The target is a UspA domain protein from Chloroflexota: MLPWRREEHPTGIDKFRGILVAIGDNPMDEAVVKFACWLTKGTKTPIYAVHVIEMPWTEPVDASPDEDVSIRADKVLERAQAIADSIGARIDLDLLQARTAGTAIVDEATARDCDLIVVGLPYKRKHGEYYMGTTIPYILEHAPMKVIVLRGTQS

The starting design is a 93-residue minibinder: MKKIKLFYEFDEEEFEEKEEELEDDGISESILKQIRDALKQLQKEGEDPGEILRYNNNRALIFSKKGKILVRYGPLDSEDIEELIEELDKLNQ

In silico complex, binder last:
């Protein structure tokens, strides 16, 4: 069997065109932002750091979020900017409202012509079970570009 | 039918050789080096993640924090991803 024969790939690129970083307001946010900043160090690759507010179906998707939700979202984006500043990297911040985060992330990465999505999966232990939620599975299944999942560790 | 193969345990020298083989899977050596260097920088800063790279619909790579790379063939659904995460967690224990 010849499973590892060289194939001609159109992706002979030596850097990414654009990176979308999903900031989930969780412990992995710092790592995913740092990772993207270091991954693109010394290049002009744009980084789009986005946070998604999921709007309940009982509200219009374009409704104003509750004040406490808006304040938390602003803080999430401010932390991402501070991290990029500390590394000397440029990022573009965006706050999205959508019914589901996974769809919004994939659509935004596509709209920005990104060829990489970076997301974080914090460690979560539930009495011997593992829980991932719905956002990352959706992205891994539907994204047309490369996806990196940074996996948190216990401790 | 899905299959998971343990690819290698390696140090830095072995990783360079493995990068050439992974390049034949459509990921350039330059991109893999950039990923590796970013992960090393995270570790220096006190972060210690494992990593899953879904390259395309038919292949995923897992980079454990201990230097192992697993290659997954075939389309991935959510059950496949849960299995990959469980394998990564076991590798990093």
């Amino acid at each position: 069997m010849l499973p590892w024969r060289r194939e001609e790939h159109p992706t002979g690129i030596d850097k990414f065109r654009g990176i979308l970083v999903a900031i989930g307001d969780n412990p992995m946010d710092e790592a995913v932002v740092k990772f993207a900043c270091w991954l693109t160090k010394g290049t002009k690759t744009p980084i789009y750091a986005v946070h998604v507010i999921e709007m309940p179906w009982t509200e219009p998707v374009d409704a104003s979020p509750d004040e406490d939700v808006s304040i938390r979202a602003d803080k999430v984006l401010e932390r991402a900017q501070a991290i990029a500043d500390s590394i000397g990297a440029r990022i573009d911040l965006d706050l999205l409202q959508a019914r589901t985060a996974g769809t919004a992330i994939v659509d935004e990465a596509t709209a920005r012509d990104c060829d990489l999505i970076v997301v974080g999966l914090p460690y979560k232990r539930k009495h011997g079970e593992y829980y991932m939620g719905t956002t990352i599975p959706y992205i891994l299944e539907h994204a047309p570009m490369k996806v990196i999942v940074l996996r948190g560790t216990q401790s | 039918m899905k299959k998971i193969k343990l690819f290698y345990e390696f140090d830095e020298e072995e990783f360079e050789e493995k990068e050439e083989e992974l390049e034949d899977d459509g990921i350039s050596e330059s991109i893999l080096k950039q990923i590796r260097d970013a992960l090393k920088q995270l570790q220096k800063e006190g972060e210690d993640p494992g990593e899953i790279l879904r390259y395309n619909n038919n292949r995923a790579l897992i980079f454990s924090k201990k230097g192992k790379i697993l290659v997954r063939y075939g389309p991935l659904d959510s059950e496949d991803i849960e299995e990959l995460i469980e394998e990564l967690d076991k590798l990093n224990q």

The site centers on a target strand running from Lys146 to Arg151, which pairs with the binder's second strand through the backbones of Gly50, Ile52 and Arg54. On one side, the binder's second helix covers target Phe16, Phe35, Trp38 and Leu39. On the other, its third helix meets target Leu121, Met132 and Leu140. Every structure and binding outcome here comes from computation, not experiment.

## Mutant 1: Arg54Lys

Arg54Lys scores far below the starting design. From the binder's second strand, arginine hydrogen-bonds to the backbone of target Leu140, Ala143 and Met145 and lies against Leu140 and Val147. Lysine keeps no stable contact, not even the backbone pairing with Val147. Its shorter reach may matter in this sequence context.

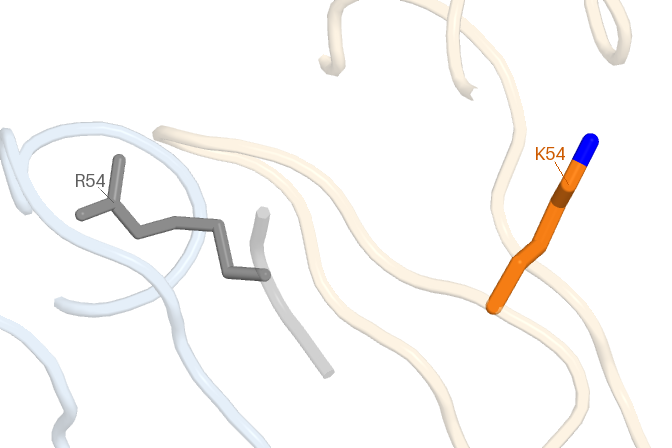
Arg54Lys with the old binder laid onto the new pose, old side chain gray and new orange; target residues, blue in close-ups, are too distant to appear. In every panel, a dashed line is a polar contact in that particular model; only those that persist from model to model count as bonds in the text.

## Mutant 2: Phe7Leu and Tyr73Phe

With Phe7Leu and Tyr73Phe, the modelled interaction gets much weaker. These positions, on the binder's first and fourth strands, have no lasting target contact before or after, yet the binder docks differently. The edits may disturb its internal packing, though their effects can't be separated.

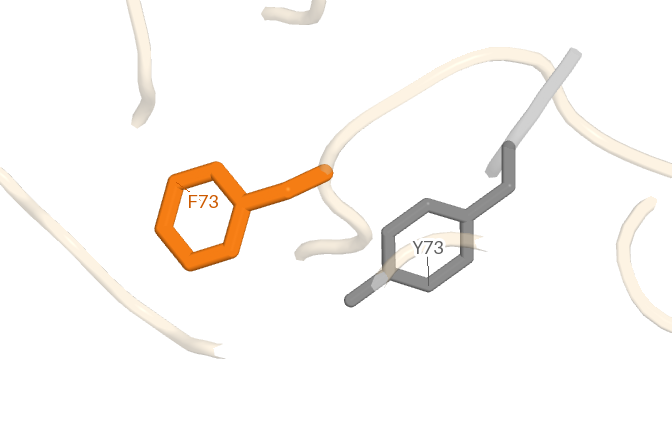
Tyr73Phe, with the old binder laid onto the new pose and no target residue near enough to draw.

## Mutant 3: Leu39Trp

Leu39Trp is a predicted loss. Leucine in the binder's second helix rests against target Phe35, whereas tryptophan only grazes it. The broad, rigid indole probably fits this space less well, so extra size buys no extra contact.

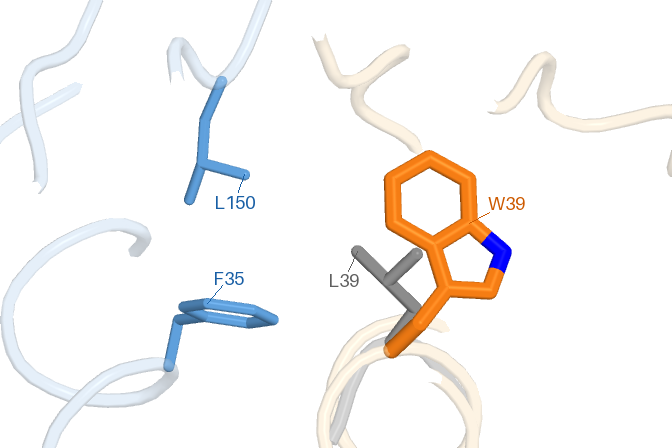
Leu39Trp beside target Phe35 and Leu150.

## Mutant 4: Glu45Gly and Asp89Ser

Together, Glu45Gly and Asp89Ser are computed to be highly unfavorable. Binder Glu45 forms a salt bridge with target Lys34 and a hydrogen bond with Trp38, while binder Asp89, on the third helix, pairs with target Arg151. The mutant has neither charge and can't be placed reliably on the target. Losing the salt bridges is a plausible cause, and glycine may also loosen the second helix.

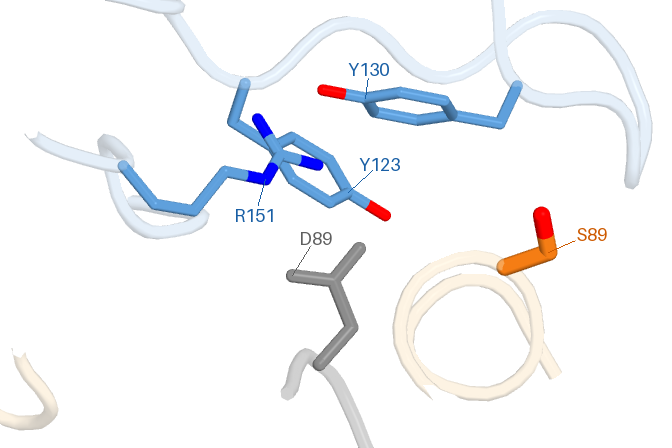
Asp89Ser laid onto the earlier pose, near target Tyr123, Tyr130 and Arg151.

## Mutant 5: Leu42Asp and Ser78Gly

The mutant carrying Leu42Asp and Ser78Gly is expected to be a much weaker binder. Leu42, in the second helix, sits against target Lys34 and Phe35, while binder Ser78, in the third, has no regular partner. The mutant's docking is uncertain. A charge in a greasy contact and a glycine in a helix could each do harm.

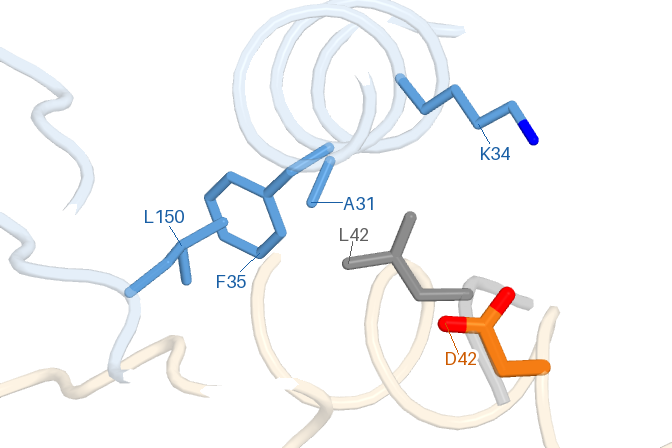
Leu42Asp laid onto the earlier pose, among target Ala31, Lys34, Phe35 and Leu150.

## Mutant 6: Phe7Thr and Arg54Lys

Combining Phe7Thr with Arg54Lys gives a large predicted loss. Arginine's hydrogen bonds around target Leu140 are given up, and no trustworthy binding mode emerges. Arg54Lys alone already scores far below the start, so this says little about binder Phe7, which lies outside the interface.

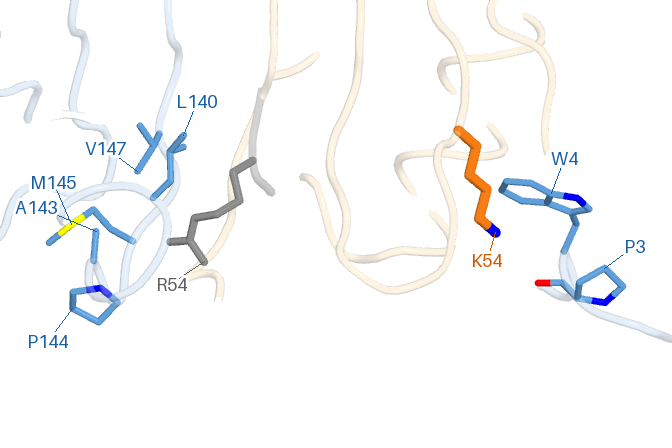
Arg54Lys laid onto the earlier pose, with target residues including Leu140, Ala143, Met145 and Val147.

## Mutant 7: Tyr73Leu

Tyr73Leu scores far below the starting design. The tyrosine has no consistent target contact, yet without it the complex can't be modelled with confidence. Contacts don't explain this; perhaps the ring supports the binder's fold.

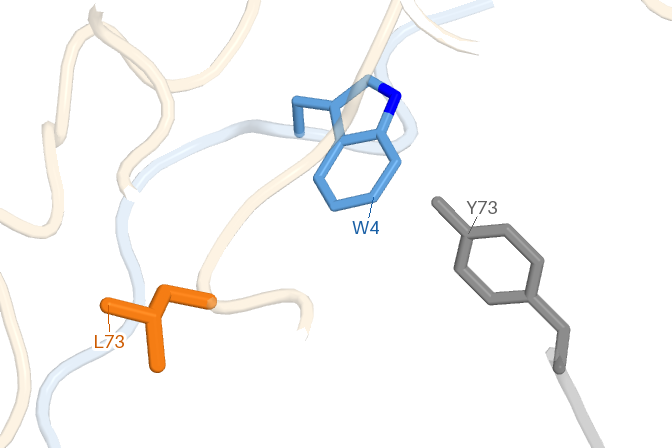
Tyr73Leu laid onto the earlier pose, near target Trp4.

## Mutant 8: Leu42Asp

On its own, Leu42Asp makes the modelled interaction much weaker. The binder again finds no dependable placement, so this edit suffices without Ser78Gly. Although target Lys34 offers a nearby positive charge, the likely cost of stripping water from a carboxylate beside target Phe35 seems to dominate.

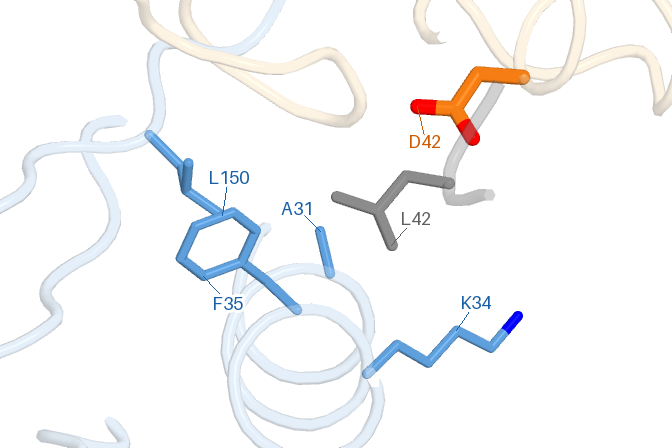
Leu42Asp alone, laid onto the earlier pose beside target Ala31, Lys34, Phe35 and Leu150.

## Mutant 9: Pro49Tyr

Pro49Tyr is a predicted gain. In the loop before the binder's second strand, proline only brushes target Met28, Leu150 and Arg151. Tyrosine settles against target Met28, Ala31 and Gly152, apparently covering surface that proline can't reach. Binder Glu45 stops leaning on target Trp38, but the trade is worthwhile, and this becomes the best design so far.

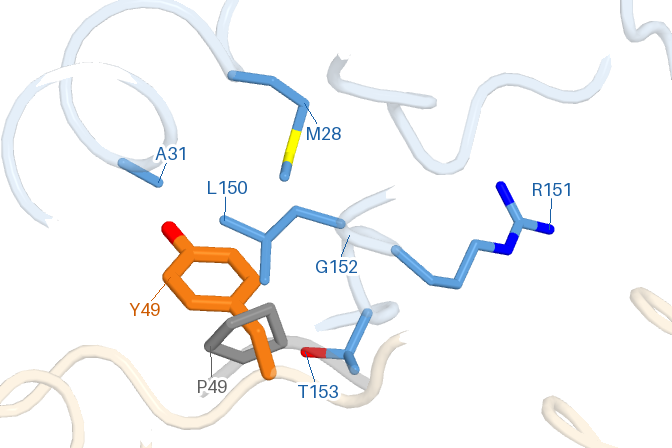
Pro49Tyr with target Met28, Ala31 and Leu150 through Thr153.

## Mutant 10: Arg54Lys

Made with Tyr49 in place, Arg54Lys scores above the best design so far and is carried forward. Lysine now keeps the backbone pairing with target Val147, and both touches Leu140 and hydrogen-bonds to its backbone. Arginine's bonds to target Ala143 and Met145 go, as does binder Ile81's contact with target Met132, so contacts don't explain the gain.

Compare mutant 1, where the same edit has the opposite effect. Tyr49 may steady the strand enough for lysine to sit well at its other end.

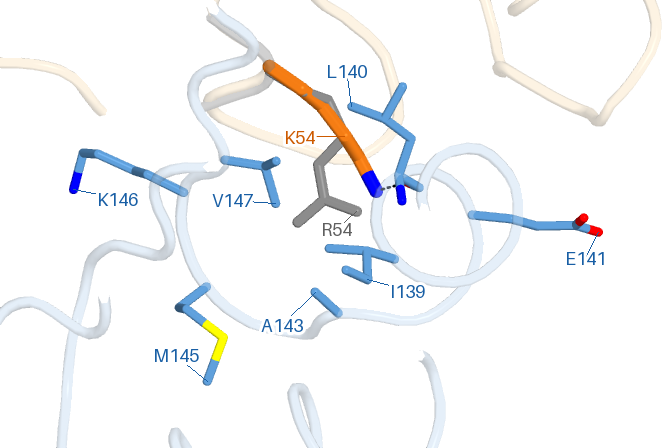
Arg54Lys with target residues including Leu140, Ala143, Met145 and Val147.

## Mutant 11: Lys40Glu

Lys40Glu is computed to be strongly unfavorable. This second-helix lysine has no persistent target contact, and the mutant's position on the target is unresolved. No lost contact accounts for that, though reversing a charge on an already acidic binder could upset its electrostatics.

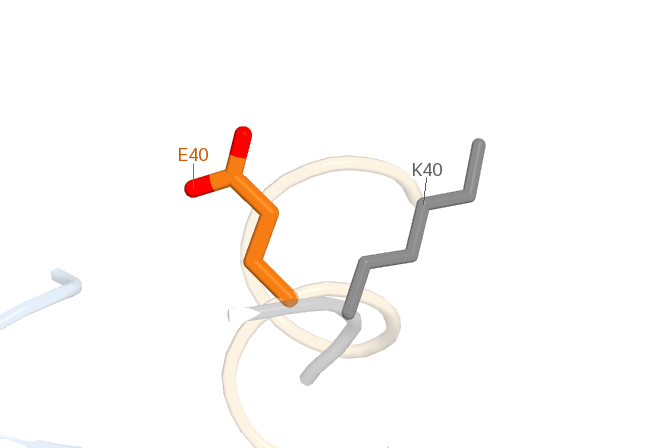
Lys40Glu laid onto the earlier pose, with no target residue in drawing range.

## Mutant 12: Phe15Tyr

With Phe15Tyr, the design is expected to be a weaker binder. Neither ring engages the target from the binder's first helix, so the interface offers no explanation. The added hydroxyl may sit poorly within the binder itself.

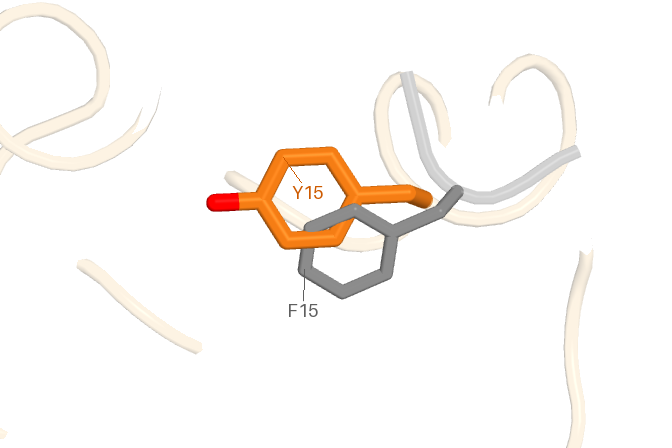
Phe15Tyr, with no target residue close enough to show.

## Mutant 13: Ile85Phe

Ile85Phe brings a large predicted loss. Isoleucine on the third helix fits against target Leu121 and Met132, whereas phenylalanine meets Met132 and Leu140. The binder shifts: its Tyr49 leaves target Met28 and Ala31, and its Glu45 loses the hydrogen bond to target Trp38. The bulkier ring seems to lever distant parts of the interface out of place.

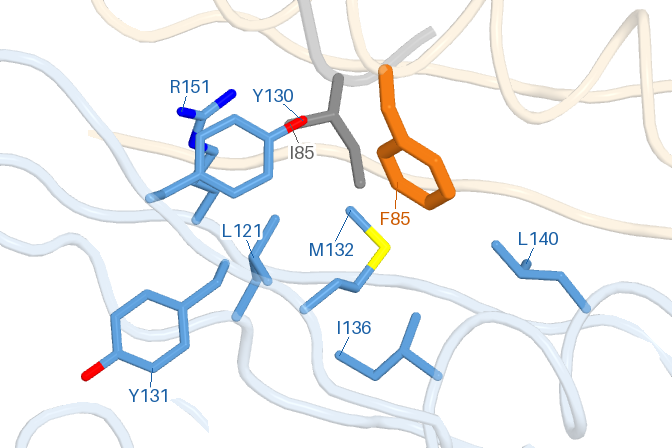
Ile85Phe among target residues including Leu121, Met132 and Leu140.

## Mutant 14: Ile35Thr and Leu39Tyr

With Ile35Thr and Leu39Tyr, the modelled interaction gets stronger, and both second-helix edits join the best design so far. Threonine contacts target Phe16 and Ile148 just as isoleucine does. Tyrosine skims target Phe35, where leucine skims Phe35 and Leu150.

Elsewhere, binder Ile31 gains contact with target Lys146 and binder Tyr49 with target Arg151, while the hydrogen bond from Glu45 to target Trp38 disappears. A subtle resettling may be responsible, but this mutant alone can't assign credit to either edit.

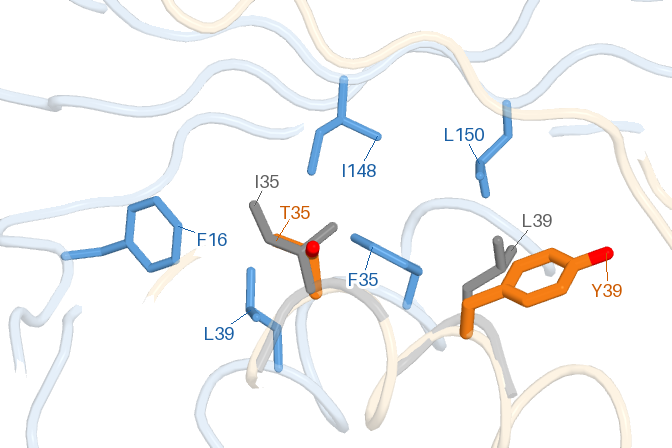
Ile35Thr and Leu39Tyr with target Phe16, Phe35, Leu39, Ile148 and Leu150.

## Mutant 15: Gly50Ile

Gly50Ile scores far below the best design so far. The backbone bond to target Arg151 survives, and the new side chain lies against that residue. Binder Ile52 and Ile81 even gain contacts with target Val149 and Met132, respectively. None of this explains the drop; possibly the start of the strand needs a backbone shape that suits glycine and strains a branched residue.

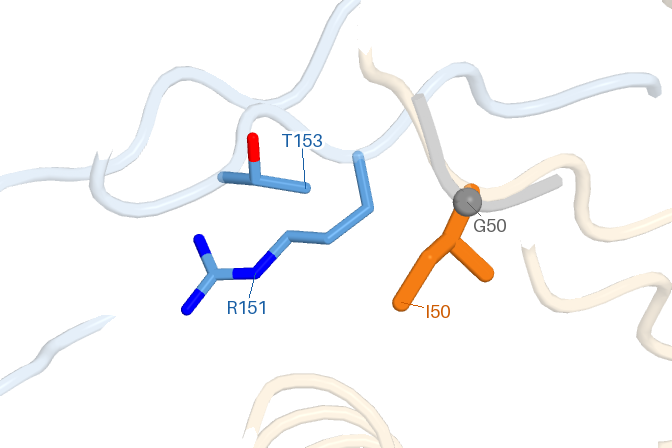
Gly50Ile beside target Arg151 and Thr153.

## Mutant 16: Thr35Ile

Thr35Ile is computed to be unfavorable. Both residues touch target Phe16 and Ile148, but binder Ile31 swaps target Lys146 for Lys15. Because binder Tyr39 stays, this reversal isolates threonine as helpful in that context, perhaps because its smaller size lets the helix seat better.

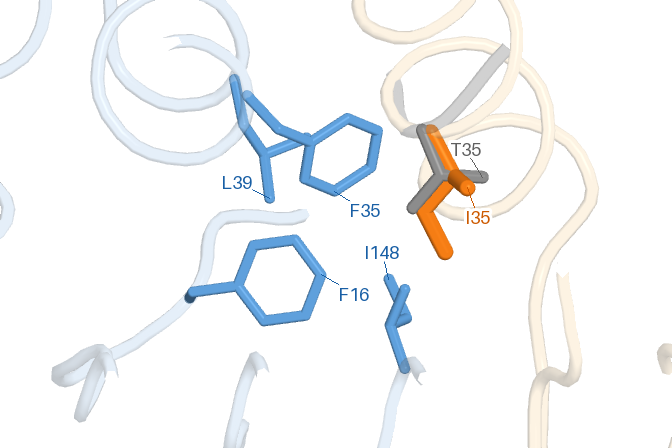
Thr35Ile with target Phe16, Phe35, Leu39 and Ile148.

## Mutant 17: Ile52Val and Ser78Leu

Ile52Val with Ser78Leu is expected to give a much weaker binder. Valine preserves the backbone pairing with target Val149, and leucine reaches target Pro137 where serine only brushes Glu141. The binder moves, however. Its Ile31 and Ile85 pick up target Lys15 and Arg151, while its Ser28 loses a hydrogen bond to target Asp14 and its Tyr49 loses Arg151. Either edit could drive the shift.

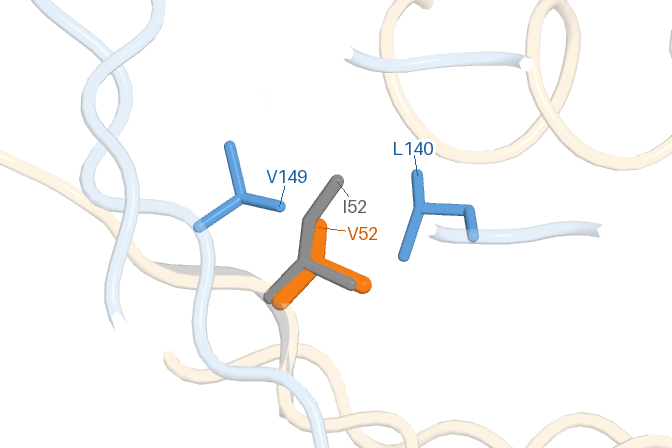
Ile52Val beside target Leu140 and Val149.

## Mutant 18: Gln34Arg

Gln34Arg is a predicted loss. Glutamine in the second helix hydrogen-bonds to the backbone of target Asp14, whereas the longer arginine reaches the backbone of target Leu39 and Lys41. Binder Tyr49 also parts from target Arg151. The new bonds apparently don't replace the hold on the Asp14 loop.

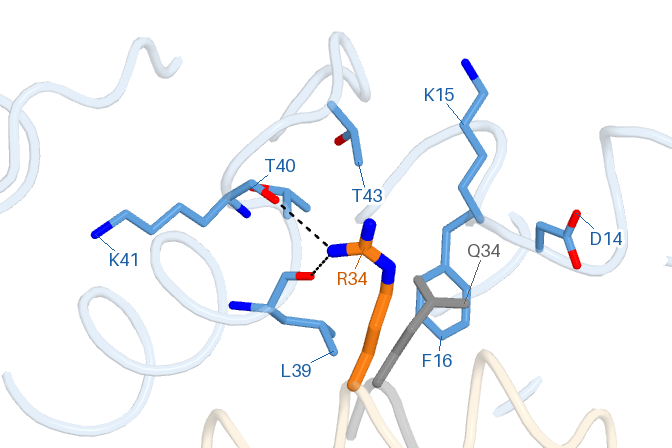
Gln34Arg with target residues including Asp14, Leu39 and Lys41.

## What this target wants

The best design overall is mutant 14, which carries Ile35Thr, Leu39Tyr, Pro49Tyr and Arg54Lys and scores far above the start, with a confidently predicted interface: MKKIKLFYEFDEEEFEEKEEELEDDGISESILKQTRDAYKQLQKEGEDYGEILKYNNNRALIFSKKGKILVRYGPLDSEDIEELIEELDKLNQ

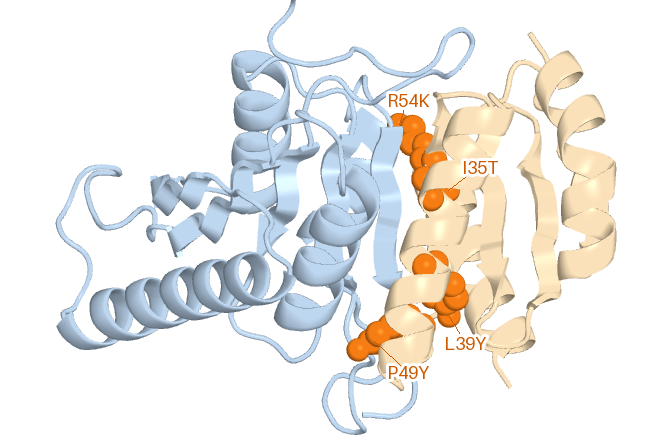
The final complex, with the target pale blue, the binder pale orange and side chains that differ from the start as orange spheres.

The predictions favor a binder strand whose positions 50, 52 and 54 pair with target Arg151, Val149 and Val147. Glycine is preferred over isoleucine at 50, next to a tyrosine at 49 that covers target Met28 and Ala31. Position 54 donates hydrogen bonds to the target backbone around Leu140, and lysine beats arginine there only once Tyr49 is present.

On the second helix, the favored design has glutamine at 34 for the target's Asp14 loop, threonine at 35 against target Phe16 and Ile148, and nonpolar leucine at 42. On the third, isoleucine at 85 suits target Leu121 and Met132. Binder Glu45 and Asp89 retain salt bridges to target Lys34 and Arg151, though they are only tested together.

The predictions argue against aspartate at binder position 42, tryptophan at 39, phenylalanine at 85 and arginine at 34. They also favor leaving binder Phe15, Lys40 and Tyr73 alone, even though none has a lasting contact with the target.